# An antibody against the helical face of a DUF1476 protein

The binder covers a mostly helical surface on a DUF1476 domain-containing protein from Phycisphaerae, where hydrophobic and charged side chains lie side by side. It is an antibody Fv, with its heavy chain (HC) and light chain (LC) each numbered sequentially. All structures and binding effects described here are computed predictions, not measurements.

Target: MSESGFERREEGFEAKFHAEGDQKFRLEMRRDKLFAQWVSGQLELSGEDAEAYAKTVIRADLQEPGDQDVIAKVQADLAAKGIEISAAELQEELDLCAEDAAAENG

Starting binder: VH: QVQLQESGPGLVKPSETLSLTCTVSGYSITDGYNYNWIRQPFGKGLEWMGYIDSEGDTIFNPSLKNRVTISRDTSKNQFSLKLSSVTAADTAVYYCARDEGPIIFAYWGQGTTVTVSS VL: DIQMTQSPSSLSASVGDRVTITCRASQDIGSYVNWYQQKPGKAPKLLIYYDFLLISGVPSRFSGSGSGTDYTFTISSLQPEDIATYFCQQSYMAPYTFGGGTKLEIK

This is the structural model for those sequences.
């Protein structure tokens, strides 16, 4: 029970506490920032360019539910620089970032 | 689309209790969102007063917690504000708002002015 | 409590100008800042959340940026309909606090 407020609705979805939904949003934003940092390293971006790139990752994640848009966007960005990383490998890295985000918040 | 509408007396005497109701339409107040009261003294900034969540649990601004109560009536799809022992400093426009988590106020009522005067 | 110090308190600018409003938080708020537009007699209208994310339908001339304690709201080319008071709000922790507002006028 608590103050959840951030959640995405789906058929069959049950209402949840705002604090739980709020925590979900916070964890997802931290996951996306970590993932974007990792991708920026692959793209050799730093400073303001890496920060701008992170924003594009977060925007892609919020366009549609699920991780597919984020993975597809990042894969395309890497491919444009001649870097081939499969969707499965990108998903693995995203999942590691999610674990790191959760561990840092408790 | 969710809509919120404040109602209640516009004039309250000092030391009495200010009481307002927000009627919510389009969504149930048990829909997983927080329902908030926010006030704005004339020509001043906004002050978050507290919320009631979809389970009925409340959180209040510590500066007001001893005077503020938020409750709900799920059968009428309403939530309410009571602010006790009011003074002229409590004169403000009062808004109800649904936050879209995390504390992102996307839907507001039109606001209702409450004046505290003898 | 997290204090949000917003500046300037008022601003006069010409149509087409770039307008910048700043908010400084008394502690790191991790990009948990929202920006609202309020026209006289109306409730605030959310424009931006999480520092840089525009609400659907908000014109692209509005943007947010920042990190840590310092956050900036920008109108890239001021339009007549942008006359309003603008507020930042931190959503990092309760009590959720607002900046003092910036009244924007066209000169």
């Amino acid at each position: 029970m608590s103050e959840s407020g951030f959640e995405r609705r789906e058929e069959g979805f049950e209402a949840k506490f705002h604090a739980e939904g709020d925590q979900k949003f916070r964890l997802e934003m931290r996951r996306d920032k970590l993932f974007a940092q990792w991708v920026s390293g692959q793209l050799e971006l730093s400073g303001e360019d890496a920060e701008a790139y992170a924003k594009t990752v977060i925007r892609a994640d919020l366009q549609e539910p699920g991780d597919q848009d984020v993975i597809a966007k990042v894969q395309a960005d890497l491919a444009a620089k001649g870097i081939e990383i499969s969707a499965a490998e990108l998903q693995e890295e995203l999942d590691l970032c999610a674990e790191d985000a959760a561990a840092e918040n408790g | 689309q969710v809509q919120l509408q404040e109602s209640g007396p516009g004039l309250v005497k000092p030391s009495e209790t200010l009481s307002l109701t927000c009627t919510v339409s389009g969504y149930s107040i048990t829909d997983g969102y927080n329902y908030n009261w926010i006030r704005q003294p004339f020509g001043k900034g906004l002050e978050w007063m507290g919320y009631i969540d979809s389970e009925g649990d409340t959180i209040f601004n510590p500066s007001l917690k001893n005077r503020v109560t938020i409750s709900r009536d799920t059968s009428k799809n309403q939530f309410s504000l009571k602010l006790s022992s009011v003074t002229a400093a409590d004169t403000a426009v009062y808004y109800c708002a649904r936050d879209e988590g995390p504390i992102i106020f996307a839907y507001w009522g039109q606001g209702t002015t409450v004046t505290v005067s003898s | 409590d997290i204090q949000m110090t917003q500046s300037p308190s008022s601003l006069s600018a010409s149509v087409g100008d770039r307008v910048t409003i700043t908010c400084r938080a008394s502690q790191d708020i991790g990009s948990y800042v929202n920006w609202y537009q309020q026209k006289p007699g109306k409730a605030p209208k959310l424009l931006i959340y999480y520092d840089f994310l525009l609400i659907s339908g908000v014109p692209s001339r509005f943007s947010g940026s920042g990190s840590g304690t310092d956050y900036t709201f920008t109108i890239s080319s001021l339009q007549p309909e942008d006359i309003a008071t603008y507020f930042c709000q931190q959503s990092y922790m309760a009590p959720y606090t607002f900046g003092g507002g910036t009244k924007l006028e066209i000169k």

Each design adds mutations to the parent sequence, meaning the best so far, and is compared with it. Binder residues carry HC or LC; unprefixed residues belong to the target.

## The light chain around K33

What does HC I104R with LC G30D do? Neither original residue, in CDR-H3 and CDR-L1 respectively, holds a steady target contact.

Result: The modelled interface improves, and this becomes the parent sequence. LC D30 forms a salt bridge with K33, while the pose shifts and HC P102 leaves D22. Charge pairing probably helps, though HC R104 could contribute without a lasting contact.

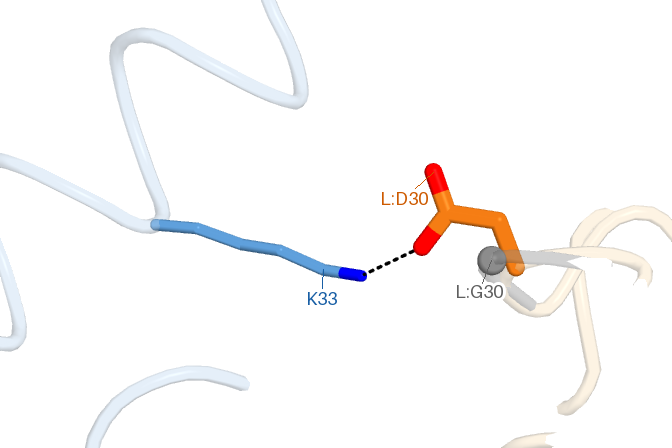
LC G30D beside K33, with the old side chain gray, the new one orange and the target blue. Only one of the repeated predictions is pictured each time, with dashes for its possible hydrogen bonds; only those that persist from model to model count as bonds in the text.

How does LC D30S/Y50S fare? LC D30 pairs with K33, and LC Y50 in CDR-L2 hydrogen-bonds to that lysine while lying against F25 and M29.

Result: A large predicted loss. Both links to K33 vanish, LC S50 only grazes F25 and M29, and LC Y32 slips off F25. The serines seem too short to replace either residue.

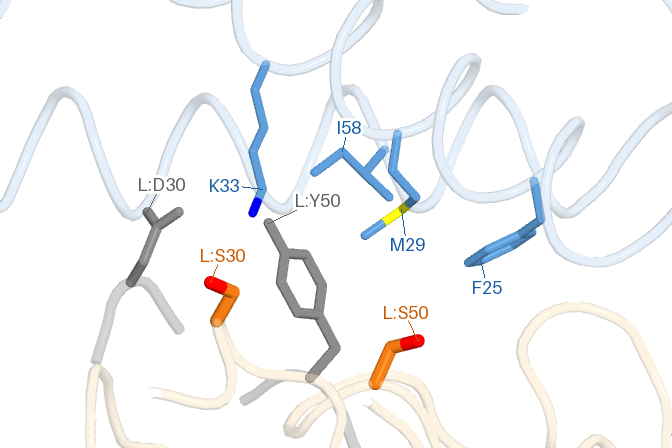
LC D30S/Y50S with F25, M29, K33 and I58.

What about HC G56S with LC S31P? The CDR-H2 glycine has no regular partner, and the CDR-L1 serine just brushes K33.

Result: The pair is predicted to weaken binding. Neither new residue engages the target, and both LC D30 and LC Y50 lose their bonds to K33. Proline may bend the loop away from its useful shape.

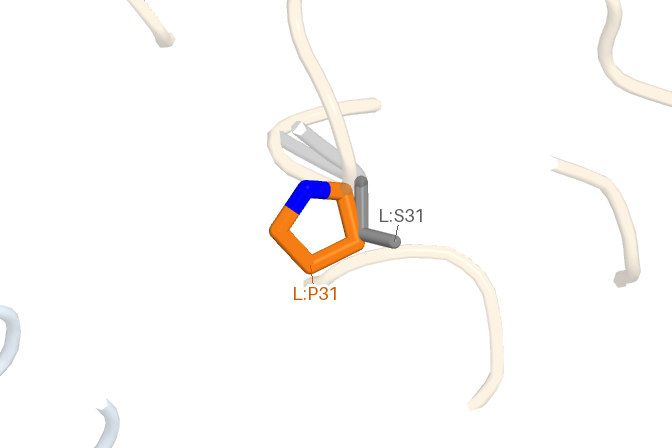
LC S31P, with the old binder laid onto the new pose.

## F25 and the basic residues nearby

What follows from LC Y49N/F52L? Framework residue LC Y49 rests on F25, while LC F52 in CDR-L2 spans K55, I58 and R59.

Result: The modelled interface deteriorates sharply. LC N49 hardly reaches F25 and LC L52 retains only K55, although the LC G66 backbone gains a hydrogen bond to K55. Lost aromatic surface is the likely cost.

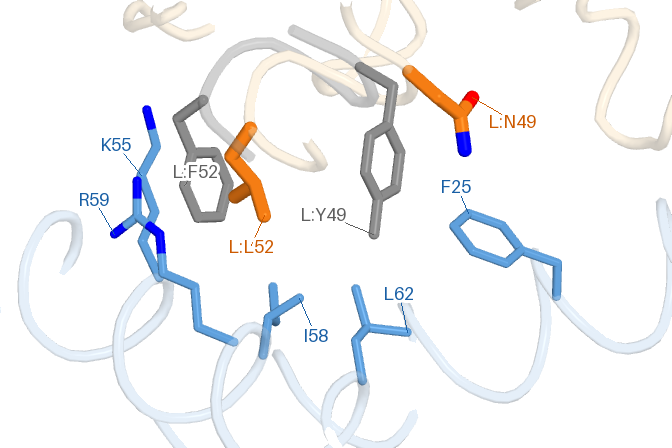
LC Y49N/F52L with F25, K55, I58, R59 and L62.

How does LC S31D/Y92D compare? In the parent sequence, LC S31 skims K33 and LC Y92, in CDR-L3, skims R26.

Result: A predicted gain, and this design becomes the parent sequence. LC D31 forms a salt bridge with K33, and LC D92 holds R26 through a salt bridge and a backbone hydrogen bond. In the shifted pose, the LC G66 backbone bonds to K55. The carboxylates appear to complement this basic surface, though their contributions cannot be separated.

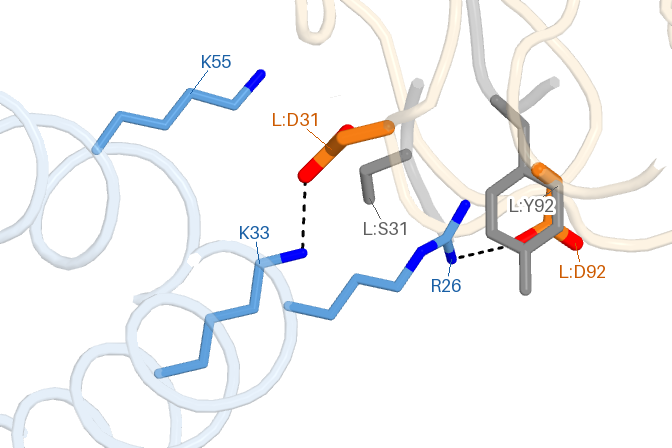
LC S31D/Y92D with R26, K33 and K55.

What happens with HC E100K and LC Y50L? The CDR-H3 glutamate has no stable contact; the tyrosine covers F25 and M29 and bonds to K33.

Result: This is predicted to be strongly deleterious. Leucine keeps the hydrophobic contacts but cannot hydrogen-bond to K33. LC Y49 leaves F25, and backbone bonds from HC I103 to D22 and LC G66 to K55 disappear. The tyrosine may steady the whole pose, though the charge reversal could also matter.

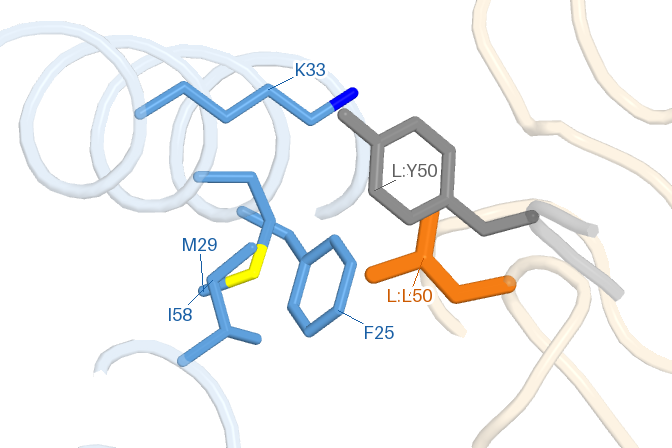
LC Y50L with F25, M29, K33 and I58.

Where does LC Y32W/F52A lead? LC Y32 in CDR-L1 sits against F25 and R26, and LC F52 against K55, I58 and R59.

Result: Binding is predicted to weaken greatly. The binder takes a different pose, with LC W32 on M29 and LC A52 scarcely reaching R59. Added bulk at one site and a gap at the other plausibly spoil the fit.

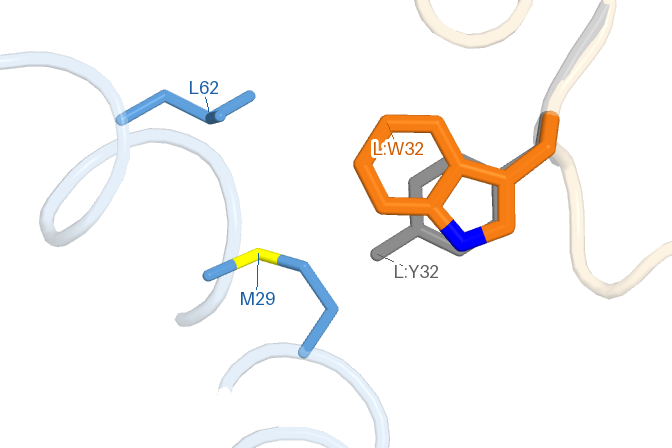
LC Y32W with M29 and L62, the old binder laid onto the new pose.

## The heavy chain and the rim of the site

What does HC Y33F/Y107G change? HC Y33 in CDR-H1 leans on H18, in a target loop; HC Y107 in CDR-H3 has no steady partner.

Result: The pair is predicted to be neutral, and the parent sequence stays. HC F33 still meets H18, suggesting that the hydroxyl is dispensable.

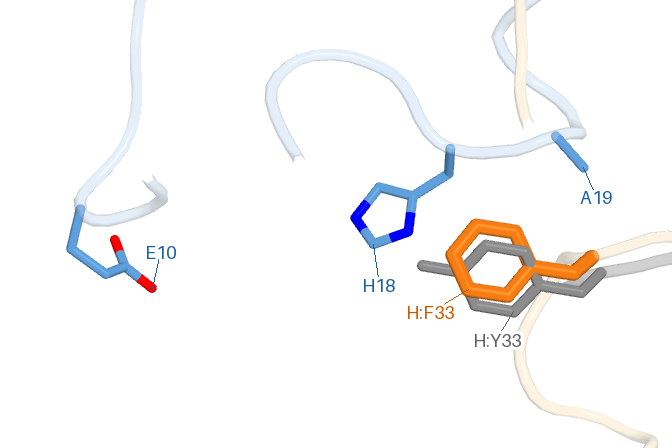
HC Y33F with E10, H18 and A19.

And HC Y33L with LC D31Q? These replace the ring against H18 and an aspartate paired with K33.

Result: Little predicted change, so neither is kept. HC L33 loses H18, while LC Q31 hydrogen-bonds to K33. K55 also loses its salt bridge with LC D51 and its bond to LC G66. Glutamine may suffice because LC D30 still supplies a nearby charge.

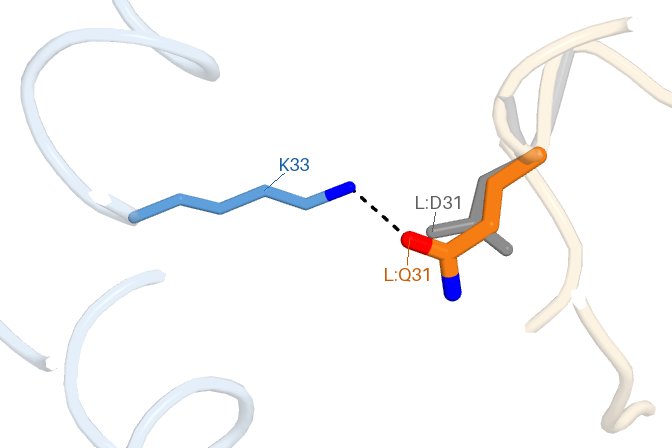
LC D31Q with K33, the old binder laid onto the new pose.

What comes of HC R98Y with LC L54W? Neither original residue, in CDR-H3 and CDR-L2 respectively, consistently touches the target.

Result: The mutations are predicted to be harmless but are not retained. HC Y98 stays unengaged, LC W54 reaches R9 and R59, and HC G101 gains a backbone bond with D22. The contacts do not explain why no benefit follows.

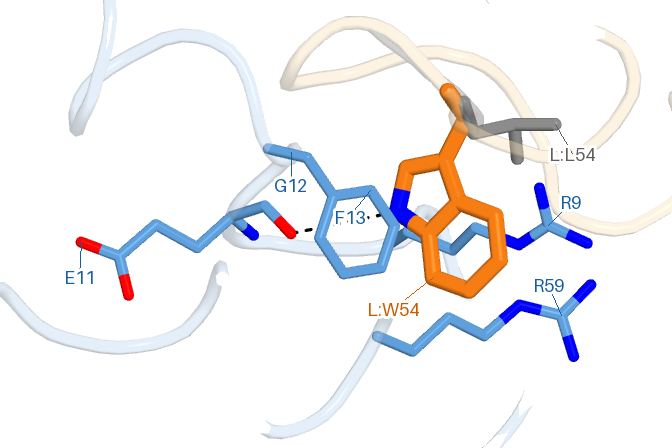
LC L54W near R9, F13 and R59, the old binder laid onto the new pose.

How does HC Y33F/R98K perform? The tyrosine contacts H18, while the arginine has no lasting partner.

Result: The modelled interface holds level, and the parent sequence stands. HC F33 moves onto G21, HC I103 settles against D22, and HC K98 remains unengaged. The H18 contact again looks optional.

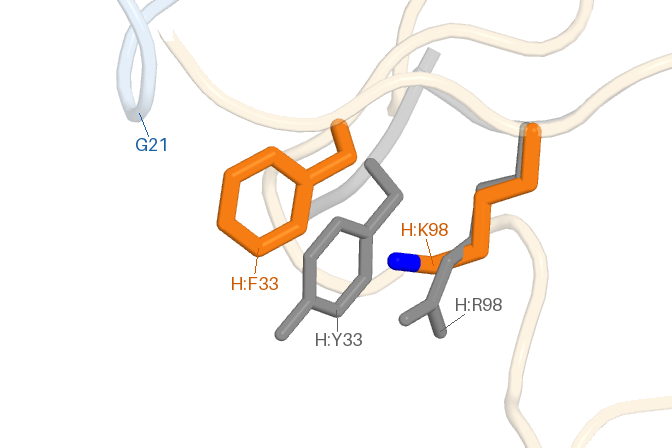
HC Y33F/R98K with G21, the old binder laid onto the new pose.

## CDR-H3 and CDR-L2

What is the effect of HC E100R with LC Y50W? HC E100 lacks a steady contact, whereas LC Y50 links F25, M29 and K33.

Result: The predicted loss is large, despite new contacts. HC R100 pairs with E10 and touches E14, HC R104 pairs with D22, and LC W50 covers F25, M29, K33 and I58. However, the tyrosine's hydrogen bond goes, as do the HC I103 bond to D22 and the LC D51 and LC G66 links to K55. The larger ring may displace the light chain, or the arginine may pull the binder aside.

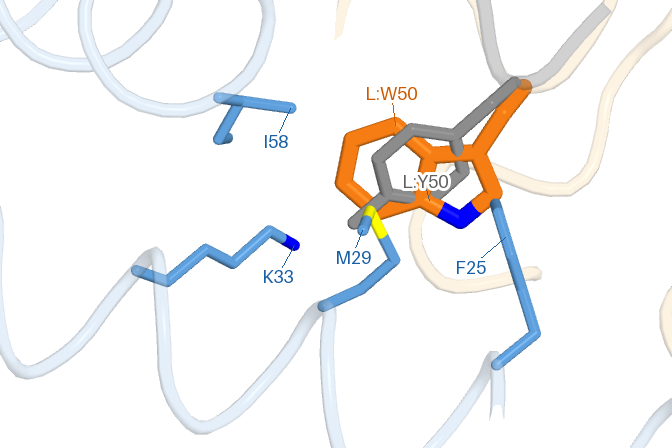
LC Y50W with F25, M29, K33 and I58.

What if CDR-H3 takes HC D99K/E100F? Neither acidic residue has a regular target contact.

Result: The design is predicted to be neutral and is not adopted. HC K99 forms salt bridges with E20 and D22, HC F100 lies against F6, E10 and E14, and HC Y33 picks up E14 and E20. Meanwhile LC Y49 leaves F25, so gains at the edge may be offset in the center.

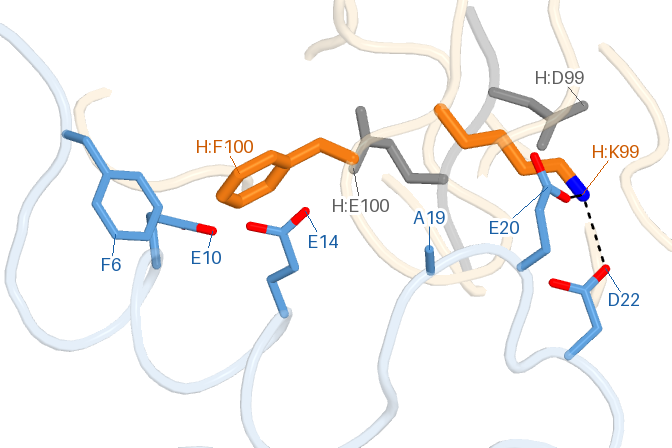
HC D99K/E100F with F6, E10, E14, E20 and D22.

How does LC Y32H/Y50F turn out? LC Y32 touches F25 and R26; LC Y50 touches F25 and M29 and hydrogen-bonds to K33.

Result: It is predicted to be harmful. LC H32 hydrogen-bonds to R26 but gives up F25. LC F50 contacts F25, M29 and K33, yet has no hydroxyl to bond with the lysine. Either missing interaction could be responsible.

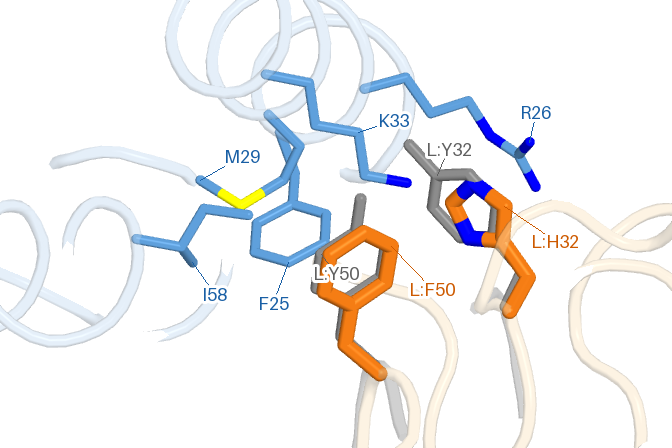
LC Y32H/Y50F with F25, R26, M29, K33 and I58.

What do HC A106L and LC L54I bring? Neither position, in CDR-H3 or CDR-L2, steadily meets the target.

Result: Predicted binding is essentially unchanged, and the parent sequence remains. Neither new side chain engages, and D22 exchanges its bond to the HC I103 backbone for a salt bridge with HC R104, perhaps an even trade.

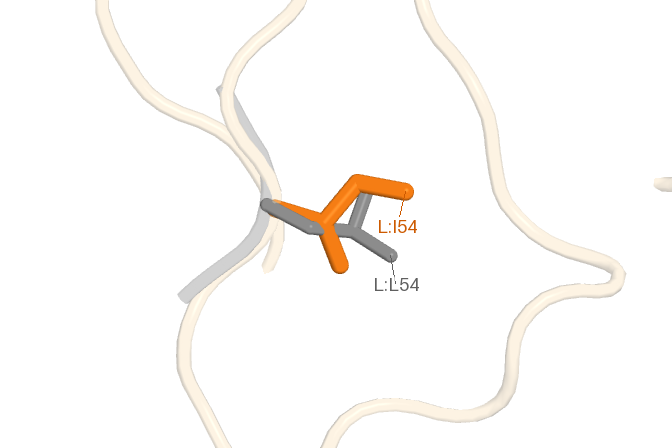
LC L54I, with the old binder laid onto the new pose.

What about HC E100R with LC F52S? The glutamate is unengaged, while the phenylalanine lies across K55, I58 and R59.

Result: The modelled interface deteriorates severely. In a different pose, HC R100 rests on F25 and LC S52 hydrogen-bonds to K55. A small polar group probably cannot replace the ring's packing, although the arginine may share the blame.

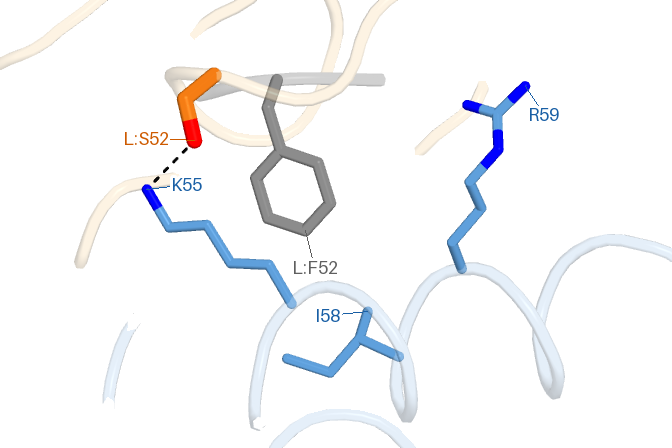
LC F52S with K55, I58 and R59.

How does LC Y50R/F52Q fare? The tyrosine engages F25, M29 and K33, and the phenylalanine K55, I58 and R59.

Result: The pair is predicted to be very harmful. LC R50 keeps F25 and M29 without the K33 bond, and LC Q52 holds only K55, bonding to its backbone. LC D31 switches from K33 to K55. A positive charge near K33 and reduced hydrophobic cover are both plausible causes.

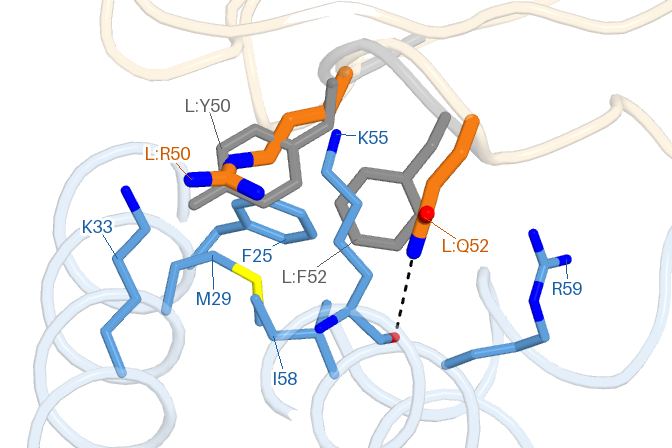
LC Y50R/F52Q with F25, M29, K33, K55, I58 and R59.

## The whole interface

The best design carries HC I104R and LC G30D/S31D/Y92D. It shows a large predicted gain over the start, and its interface is modelled with confidence.

Final binder: VH: QVQLQESGPGLVKPSETLSLTCTVSGYSITDGYNYNWIRQPFGKGLEWMGYIDSEGDTIFNPSLKNRVTISRDTSKNQFSLKLSSVTAADTAVYYCARDEGPIRFAYWGQGTTVTVSS VL: DIQMTQSPSSLSASVGDRVTITCRASQDIDDYVNWYQQKPGKAPKLLIYYDFLLISGVPSRFSGSGSGTDYTFTISSLQPEDIATYFCQQSDMAPYTFGGGTKLEIK

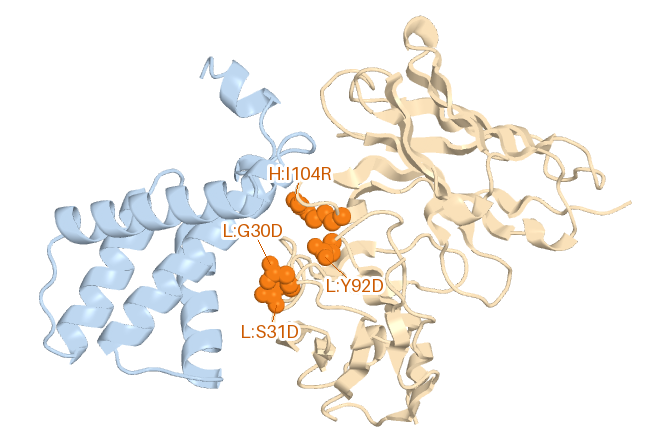
The final complex, with the target pale blue, the binder pale orange and the mutated side chains as orange spheres.

The predictions favor an aromatic light-chain core bordered by acidic side chains. LC Y32, LC Y49 and LC Y50 gather around F25, with LC Y50 also covering M29 and bonding to K33. LC F52 spans K55, I58 and R59, and LC L53 meets L62. Around them, LC D30 and LC D31 pair with K33, LC D92 with R26, and LC D51 with K55. Glutamine appears acceptable at LC 31, and HC 33 tolerates phenylalanine or leucine, while extra rim contacts bring no clear predicted benefit.

Because the mutations come in pairs, individual effects remain inferences. Still, every design that replaces LC Y50 or LC F52 is a predicted loss. The models favor keeping tyrosine and phenylalanine there, placing acids opposite K33 and R26, and avoiding proline at LC 31 or smaller, bulkier or positively charged replacements in the aromatic core.